# Substitutions in a minibinder against a halobacterial IclR family regulator

The binder covers a largely helical surface near the C-terminus of its target, an IclR family transcriptional regulator from Halobacteria. Exposed valines and leucines lie there among amide and acidic side chains, and the 66-residue minibinder meets them with its first two helices. All structures and outcomes here are computational predictions, untested by experiment.

Target sequence: MNDHIPIKTTKTTFDLLETLVKEGEASLPELASHLEKPTSTVHDHLISLQKLGYVVKEEKTYRVSTRLLDMGESARRRMDVFPPAKREVDELATQTGEHASLAIEENGRTVLLYISKGADALDLGVSEGFRMPMPTNAPGKAILAHLPEDRIDSILNEHGLPSITEKTVTDRTALREQLAEIRERGYAADRGERVEGVRAVAVPILPEGRVQGALTISGPANRMEGKRFEAELPNLLLQSANVVEVQYTLGE

Starting binder sequence: MTPRERALRAAAERLIRIFEKEKARARETGDPKALRRLRALIAKYIEKFEGVLDDLVEELRRILNS

A model of the two together, with the target as the first chain:
């Protein structure tokens, strides 16, 4: 009941759009199957979305319109942390050869605002705009560690601590102990908690002590071990985060 | 020196170069608001690094006061 969506057709419309994004393209029968809705209902939604300019039909398949790119870019440009962090994320990817990203918190989720892939980056199957439960990943934990306690509680009450892998933290007390450790040492780690065999290190961006996001480096576990994982990558991220904090404060 | 202190030192060295560049730009344009904002930010980072990176703090003080 607390997850009630007052206008059911709005939910159906966005479930349809999400399905098209996930599949790339789909036919009417495929969409009706995925959504578990009558073909006529799905067809009416597709007609409406075509007229509104949010879906494109090509022969017998549909895809989302590039109109959504304009909407997404507009939303991202409003994030003051994005311009200064973009340059630093590109540098991190180049220097490490790995997957580097900027994340923020939005509606209690970790959101990847910007991704840059180094020469050796593992394909993580994510894109800009990707959303994750916050306890399950390094940037989410880095951000959570610096949110007010009542905000942390609100997020955990609403979203829970879902289990993604056998290594995911699912106990609130265990999570809070990790968050305290993160605050003390200055970085968060993910040792396969979201994707088996993938590790990540994240550092919060804290202009004037208020968390605005996190910078992350992710890669395969065999490259994310020892001194590299425990010191070199955290140190590099800390260096970049300080630069972002200064540029954020200067309004660049 | 600890790994964390080494990282803070590297960050401070980058910030010094940024502050020098921004101060030159603010002086060239003659924008008093930009200069005031920059001075406040430098002072904040002096406080952040004081007691840990004393040599670099002295460099920041030089930029602040010049």
């Amino acid at each position: 009941m607390n997850d009630h969506i007052p206008i059911k057709t709005t939910k159906t419309t966005f479930d349809l759009l999400e399905t098209l994004v996930k599949e790339g393209e789909a036919s009417l029968p495929e969409l009706a199957s995925h959504l578990e809705k009558p073909t006529s209902t799905v067809h009416d939604h597709l007609i409406s979305l075509q007229k509104l300019g949010y879906v494109v039909k090509e022969e017998k398949t549909y895809r989302v319109s590039t109109r959504l790119l304009d909407m997404g870019e507009s939303a991202r440009r409003r994030m003051d942390v994005f311009p200064p962090a973009k340059r630093e994320v590109d540098e991190l990817a180049t220097q490490t050869g790995e997957h580097a990203s900027l994340a923020i918190e939005e509606n209690g989720r970790t959101v990847l605002l910007y991704i840059s892939k180094g020469a050796d980056a593992l394909d993580l199957g994510v894109s800009e705009g990707f959303r994750m439960p916050m306890p399950t990943n390094a940037p989410g934990k880095a951000i959570l560690a610096h949110l007010p306690e009542d905000r942390i509680d609100s997020i955990l009450n609403e979203h829970g601590l879902p289990s993604i892998t056998e290594k995911t933290v699912t106990d609130r007390t265990a999570l809070r102990e990790q968050l305290a450790e993160i605050r003390e040492r200055g970085y968060a780690a993910d040792r396969g908690e979201r994707v088996e065999g993938v590790r990540a290190v994240a550092v919060p961006i804290l202009p004037e002590g208020r968390v605005q996001g996190a910078l992350t480096i992710s890669g395969p576990a065999n490259r994310m071990e020892g001194k590299r994982f425990e010191a070199e990558l955290p140190n590099l991220l800390l260096q970049s985060a300080n630069v972002v904090e200064v540029q954020y404060t200067l309004g660049e | 020196m600890t790994p964390r202190e080494r990282a803070l030192r590297a960050a401070a060295e980058r910030l010094i170069r940024i502050f020098e560049k921004e101060k030159a730009r603010a002086r060239e344009t003659g924008d008093p608001k930009a200069l005031r904002r920059l001075r406040a930010l430098i002072a904040k980072y002096i406080e952040k690094f004081e007691g840990v990176l004393d040599d670099l703090v002295e460099e920041l003080r030089r930029i602040l006061n010049s």

## 1. Tyrosine in place of Arg4

The binder's Arg4, early in helix 1, only grazes target Asn235. With tyrosine in its place, predicted target engagement improves greatly, and the variant becomes the working design. The binder shifts, and Tyr4 lies against target Glu232 and Asn235, hydrogen bonding to the latter. Both the added contact and the removal of a positive charge near Glu232 may help.

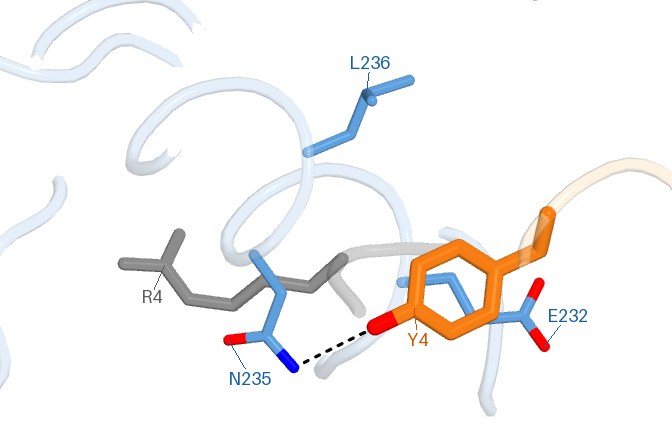
Tyrosine (orange) in place of Arg4 (gray), with target Glu232, Asn235 and Leu236 (blue) and the old binder overlaid on the new pose. Here and below, any dashes link polar atoms that lie close in one sampled model; some don't hold up in repeat predictions, and the text doesn't count them.

## 2. Histidine in place of Glu22

Glu22, further along binder helix 1, touches target Leu250 and sits near the negatively charged Glu252. The histidine variant looks like a better binder in the model and is carried forward. His22 keeps the Leu250 contact, probably with less charge repulsion. Binder Phe19 also reaches Leu250, and binder Arg37 forms a salt bridge with target Glu208.

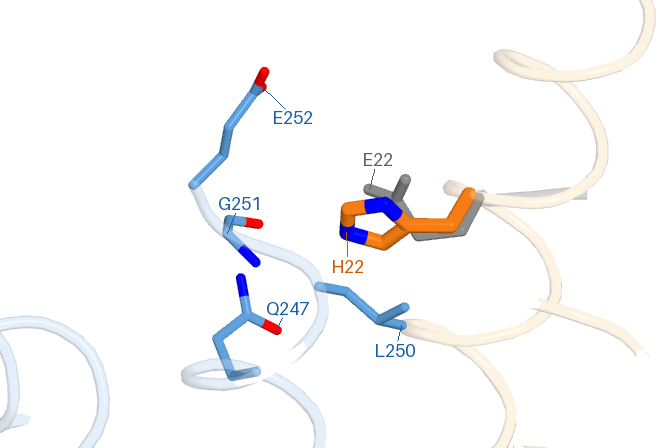
Histidine in place of Glu22, with target Gln247, Leu250, Gly251 and Glu252.

## 3. Phenylalanine in place of Leu38 and Leu41, glutamate in place of Lys48

On binder helix 2, both leucines touch target Leu250, Leu41 also meets Thr249, and Lys48 hydrogen bonds to Asn242. After these substitutions, the binder is predicted to hold the target more loosely than the working design does. Phe41 adds target Val246, but Phe38 and Glu48 make no lasting contact, and binder Arg37 loses its salt bridge and hydrogen bond. No single substitution can be blamed.

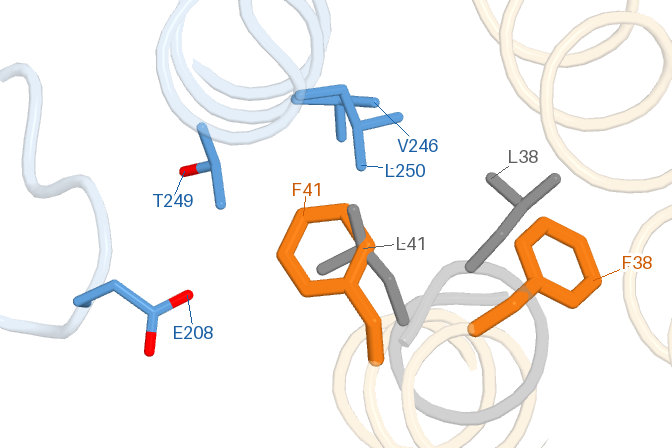
Phenylalanine in place of Leu38 and Leu41, with target Glu208, Val246, Thr249 and Leu250.

## 4. Phenylalanine in place of Ala11

Ala11, on binder helix 1, lightly brushes target Gln239 and Val243. Phenylalanine here sharply reduces predicted engagement. The ring contacts both residues and Asn242, while binder Tyr4 loses its Glu232 contact and its hydrogen bond. A rigid aromatic ring may be too bulky for this spot.

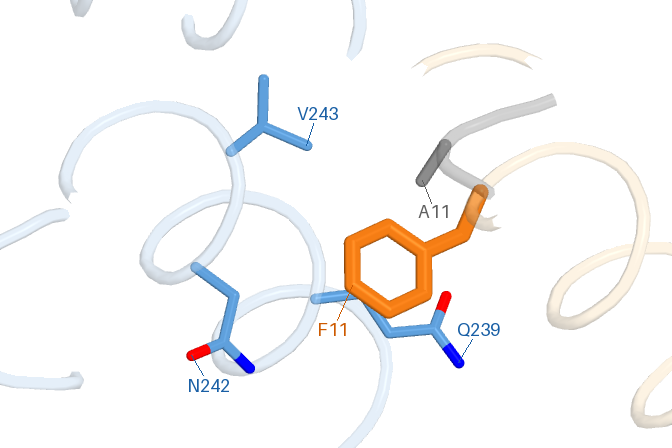
Phenylalanine in place of Ala11, with target Gln239, Asn242 and Val243.

## 5. Histidine in place of Tyr4

Binder Tyr4 rests on target Glu232 and hydrogen bonds to Asn235. In the model, the histidine variant looks like a worse binder than the working design. His4 retains only Glu232, suggesting that contact with Asn235 matters.

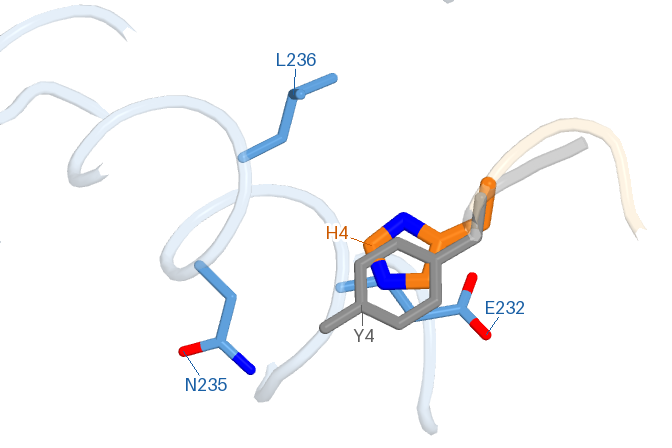
Histidine in place of Tyr4, with target Glu232, Asn235 and Leu236.

## 6. Tyrosine in place of Arg14

Arg14, midway along binder helix 1, forms salt bridges with target Glu88 and Glu91. After the change to tyrosine, the binder's predicted hold is far looser. Tyr14 hydrogen bonds to target Arg87 and touches Val243, which apparently cannot make up for the lost charge pairing.

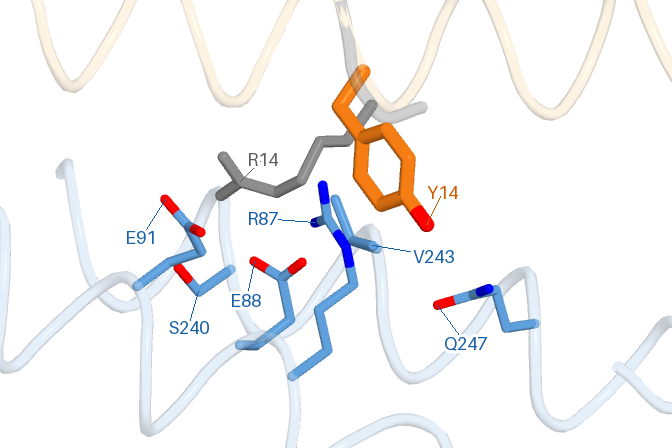
Tyrosine in place of Arg14, with target Arg87, Glu88, Glu91 and Val243.

## 7. Histidine in place of Leu8 and Lys48

Leu8, on binder helix 1, contacts target Gln239, while binder Lys48 hydrogen bonds to Asn242. The two histidines reduce predicted engagement. Both interactions survive, but binder Tyr4 loses its hydrogen bond and binder Phe49 leaves Asn242. These indirect losses may contribute, though the effects of the two substitutions cannot be separated.

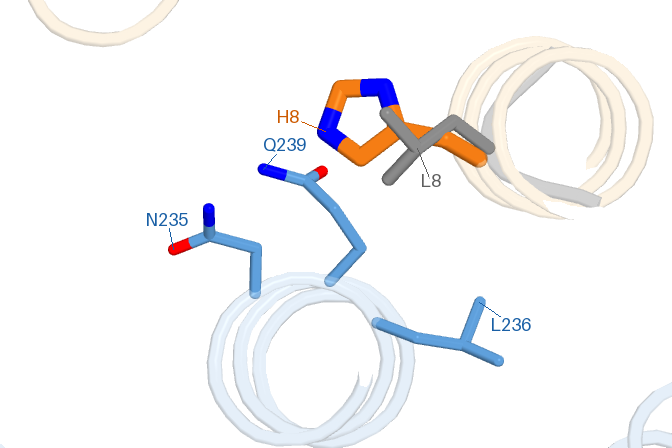
Histidine in place of Leu8, with target Asn235, Leu236 and Gln239.

## 8. Glutamate in place of Tyr4, serine in place of Ala7, isoleucine in place of Leu15

Along binder helix 1, Tyr4 touches target Glu232 and Asn235, Ala7 touches Gln95 and Leu236, and Leu15 touches Val243 and Val246. The modelled variant looks like neither a better nor a worse binder, so the working design stands. Glu4 keeps Asn235, Ser7 makes only glancing contacts, and Ile15 covers both valines plus Asn242. Gains and losses may cancel.

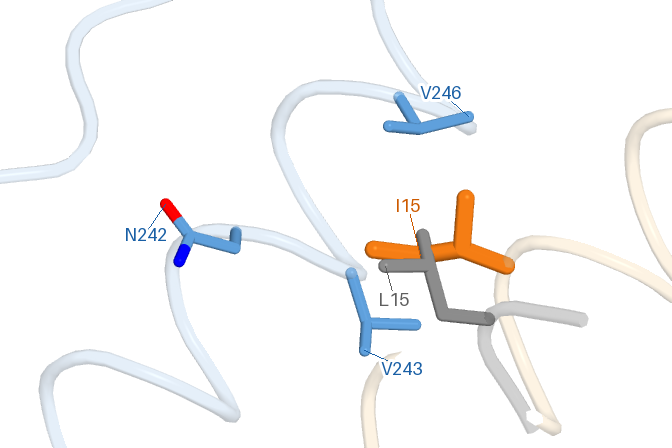
Isoleucine in place of Leu15, with target Asn242, Val243 and Val246.

## 9. Glutamine in place of Lys48

Binder Lys48 donates a hydrogen bond to target Asn242. With glutamine, the binder is expected to hold on about as tightly, and the substitution is not kept. Gln48 also bonds to Asn242, so this interaction seems not to need a positive charge.

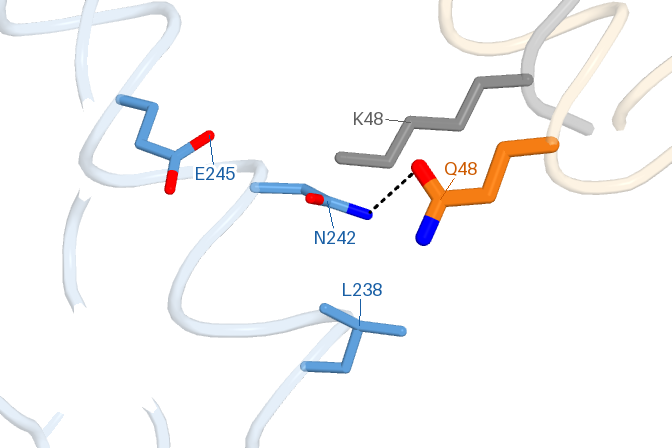
Glutamine in place of Lys48, with target Leu238, Asn242 and Glu245.

## 10. Phenylalanine in place of Ile18

Ile18, on binder helix 1, sits against target Gln247. Phenylalanine lowers computed engagement by a wide margin. The ring additionally reaches target Val246, Leu250 and Glu252, while binder Phe19 loses Leu250. Crowding between the neighbouring rings is possible, but the contacts alone do not explain so large a drop.

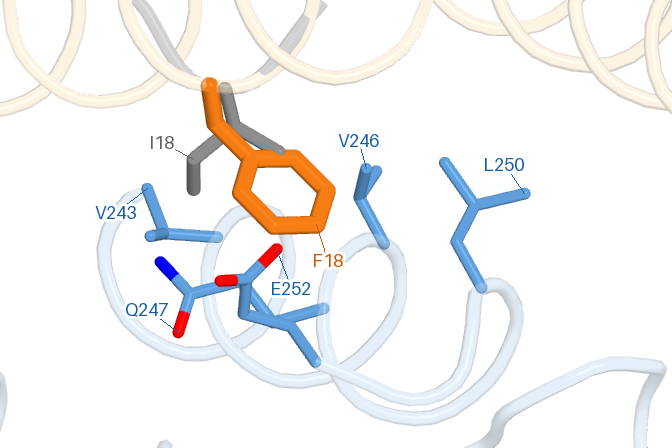
Phenylalanine in place of Ile18, with target Val246, Gln247, Leu250 and Glu252.

## 11. Lysine in place of Tyr4

Binder Tyr4 contacts target Glu232 and hydrogen bonds to Asn235. The lysine variant looks like a far worse binder in the prediction. Lys4 touches only Asn235, without the hydrogen bond, and binder Arg14 loses its salt bridge to Glu91. Taken with the starting arginine, this suggests that positive charge suits position 4 poorly, despite the acidic Glu232 nearby.

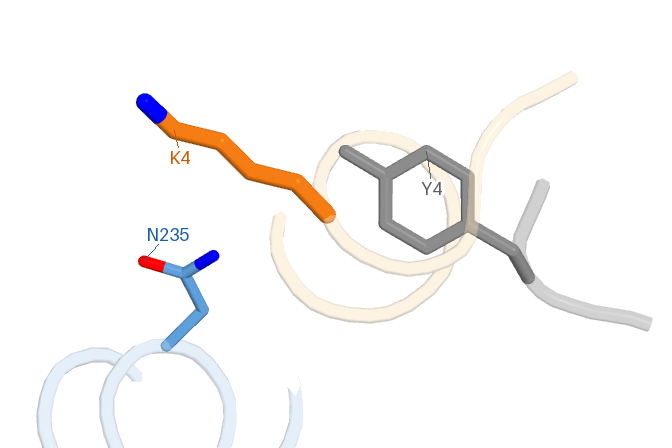
Lysine in place of Tyr4, with target Asn235 and the old binder overlaid on the new pose.

## 12. Leucine in place of Ala11

Binder Ala11 makes only faint contact with target Gln239 and Val243. After the change to leucine, the predicted hold is about as tight as before, and alanine stays. The binder shifts, and Leu11 meets Gln239 and Asn242. Binder Tyr4 loses the same contacts as it does with Phe11, so the earlier penalty more likely reflects the ring's size or shape than those losses.

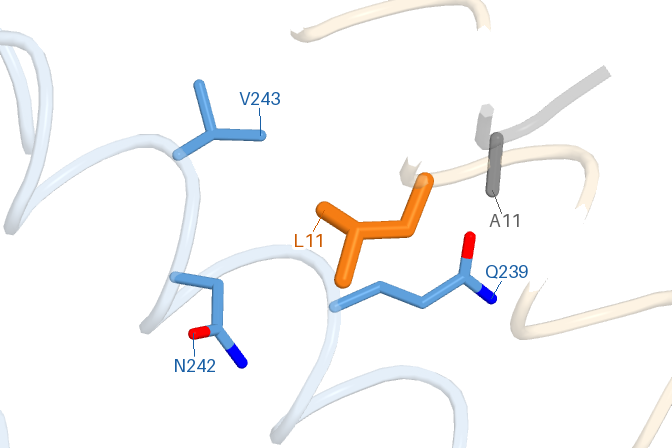
Leucine in place of Ala11, with target Gln239, Asn242 and Val243 and the old binder overlaid on the new pose.

## 13. Tryptophan in place of Phe49

Phe49, on binder helix 2, lies against target Gln239 and Asn242. Tryptophan improves predicted engagement and enters the working design. Trp49 touches only Gln239, but binder Arg25 gains a hydrogen bond to the backbone of target Glu252, and binder Arg37 settles against Thr249. The benefit may therefore be indirect.

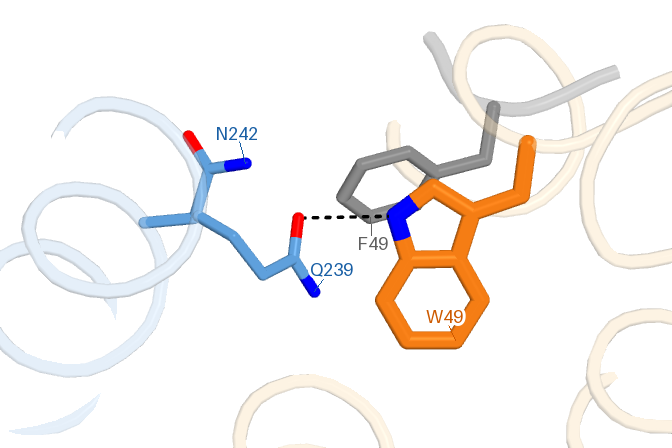
Tryptophan in place of Phe49, with target Gln239 and Asn242.

## 14. Arginine in place of Ala40

Ala40, on binder helix 2, has no persistent contact with the target. The arginine variant looks neither better nor worse in the model and is set aside. Arg40 also stays clear of the target, which probably explains the unchanged result.

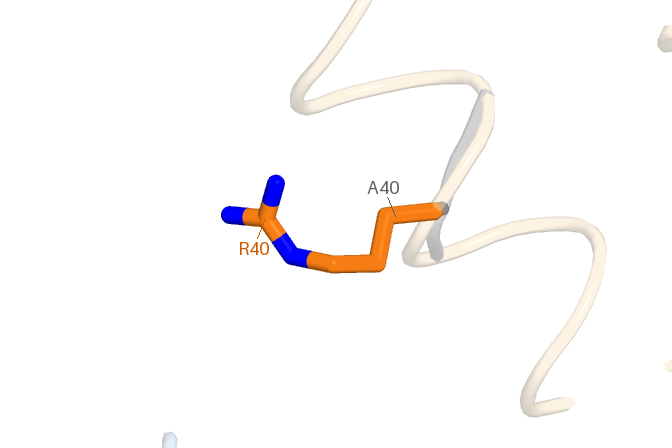
Arginine in place of Ala40, with no target residue near enough to be drawn.

## 15. Phenylalanine in place of Pro3, lysine in place of Arg14 and Arg27

On helix 1 of the working design, Pro3 and Arg27 lack stable target contacts, while Arg14 pairs with target Glu88 and Glu91. After these substitutions, the binder is predicted to hold on more tightly, and all three are kept. Phe3 lies on target Glu232 and Leu236, Lys14 preserves both salt bridges and touches Val243, and Lys27 remains free. Binder Tyr4 gives up Glu232 and its hydrogen bond. The new aromatic packing is a plausible contributor, but no variant isolates it.

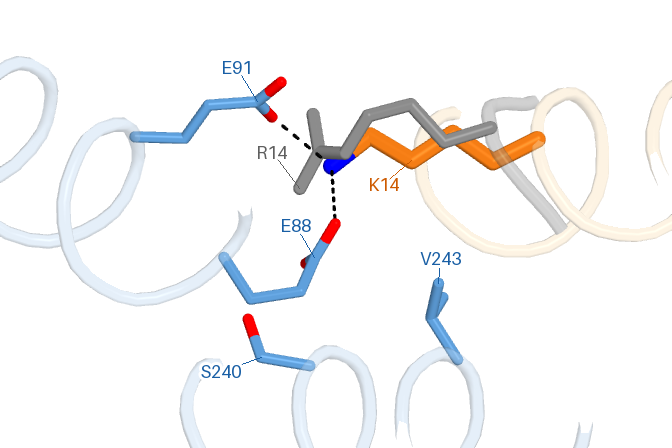
Lysine in place of Arg14, with target Glu88, Glu91, Ser240 and Val243.

## 16. Glutamate in place of Tyr4, arginine in place of Ala40

Binder Tyr4 now touches only target Asn235, and Ala40 remains outside the interface. Together, the substitutions improve predicted engagement, and both are retained. Glu4 keeps Asn235, while Arg40 finds no lasting partner. Because Arg40 alone makes little difference in variant 14, Glu4 is the likelier cause, although its contacts do not reveal why.

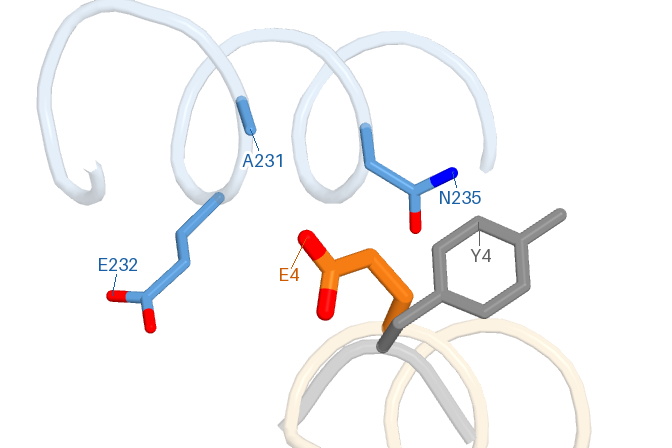
Glutamate in place of Tyr4, with target Ala231, Glu232 and Asn235.

## The final design and the target's preferences

Variant 16 is the best design overall, with a confidently modelled interface and far better predicted binding than the start. It carries Phe3, Glu4, Lys14, His22, Lys27, Arg40 and Trp49.

Final binder sequence: MTFEERALRAAAEKLIRIFEKHKARAKETGDPKALRRLRRLIAKYIEKWEGVLDDLVEELRRILNS

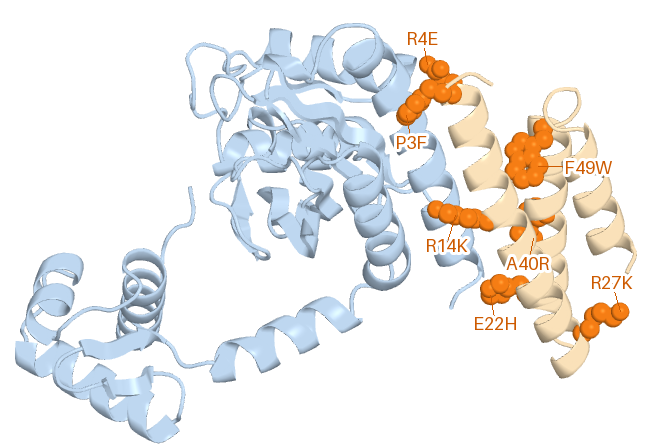
The final complex, with the target pale blue, the binder pale orange and side chains that differ from the start as orange spheres.

The predictions favor an interface carried mainly by binder helix 1, with lysine or arginine at position 14 facing target Glu88 and Glu91. At position 22, near the target's acidic end, they prefer histidine to glutamate. Position 4 does best with tyrosine or, in the later design, glutamate against target Asn235. Tryptophan is favored at 49, and phenylalanine at 3 may help. Binder Leu15, Phe19, Leu38, Leu41 and Tyr45 provide hydrophobic cover for target Val243, Val246 and Leu250, while position 11 accepts alanine or leucine and position 48 lysine or glutamine.

The predictions disfavor arginine, lysine or histidine at position 4, tyrosine at 14, and phenylalanine at 11 or 18, where the ring touches more of the target yet modelled binding is much weaker.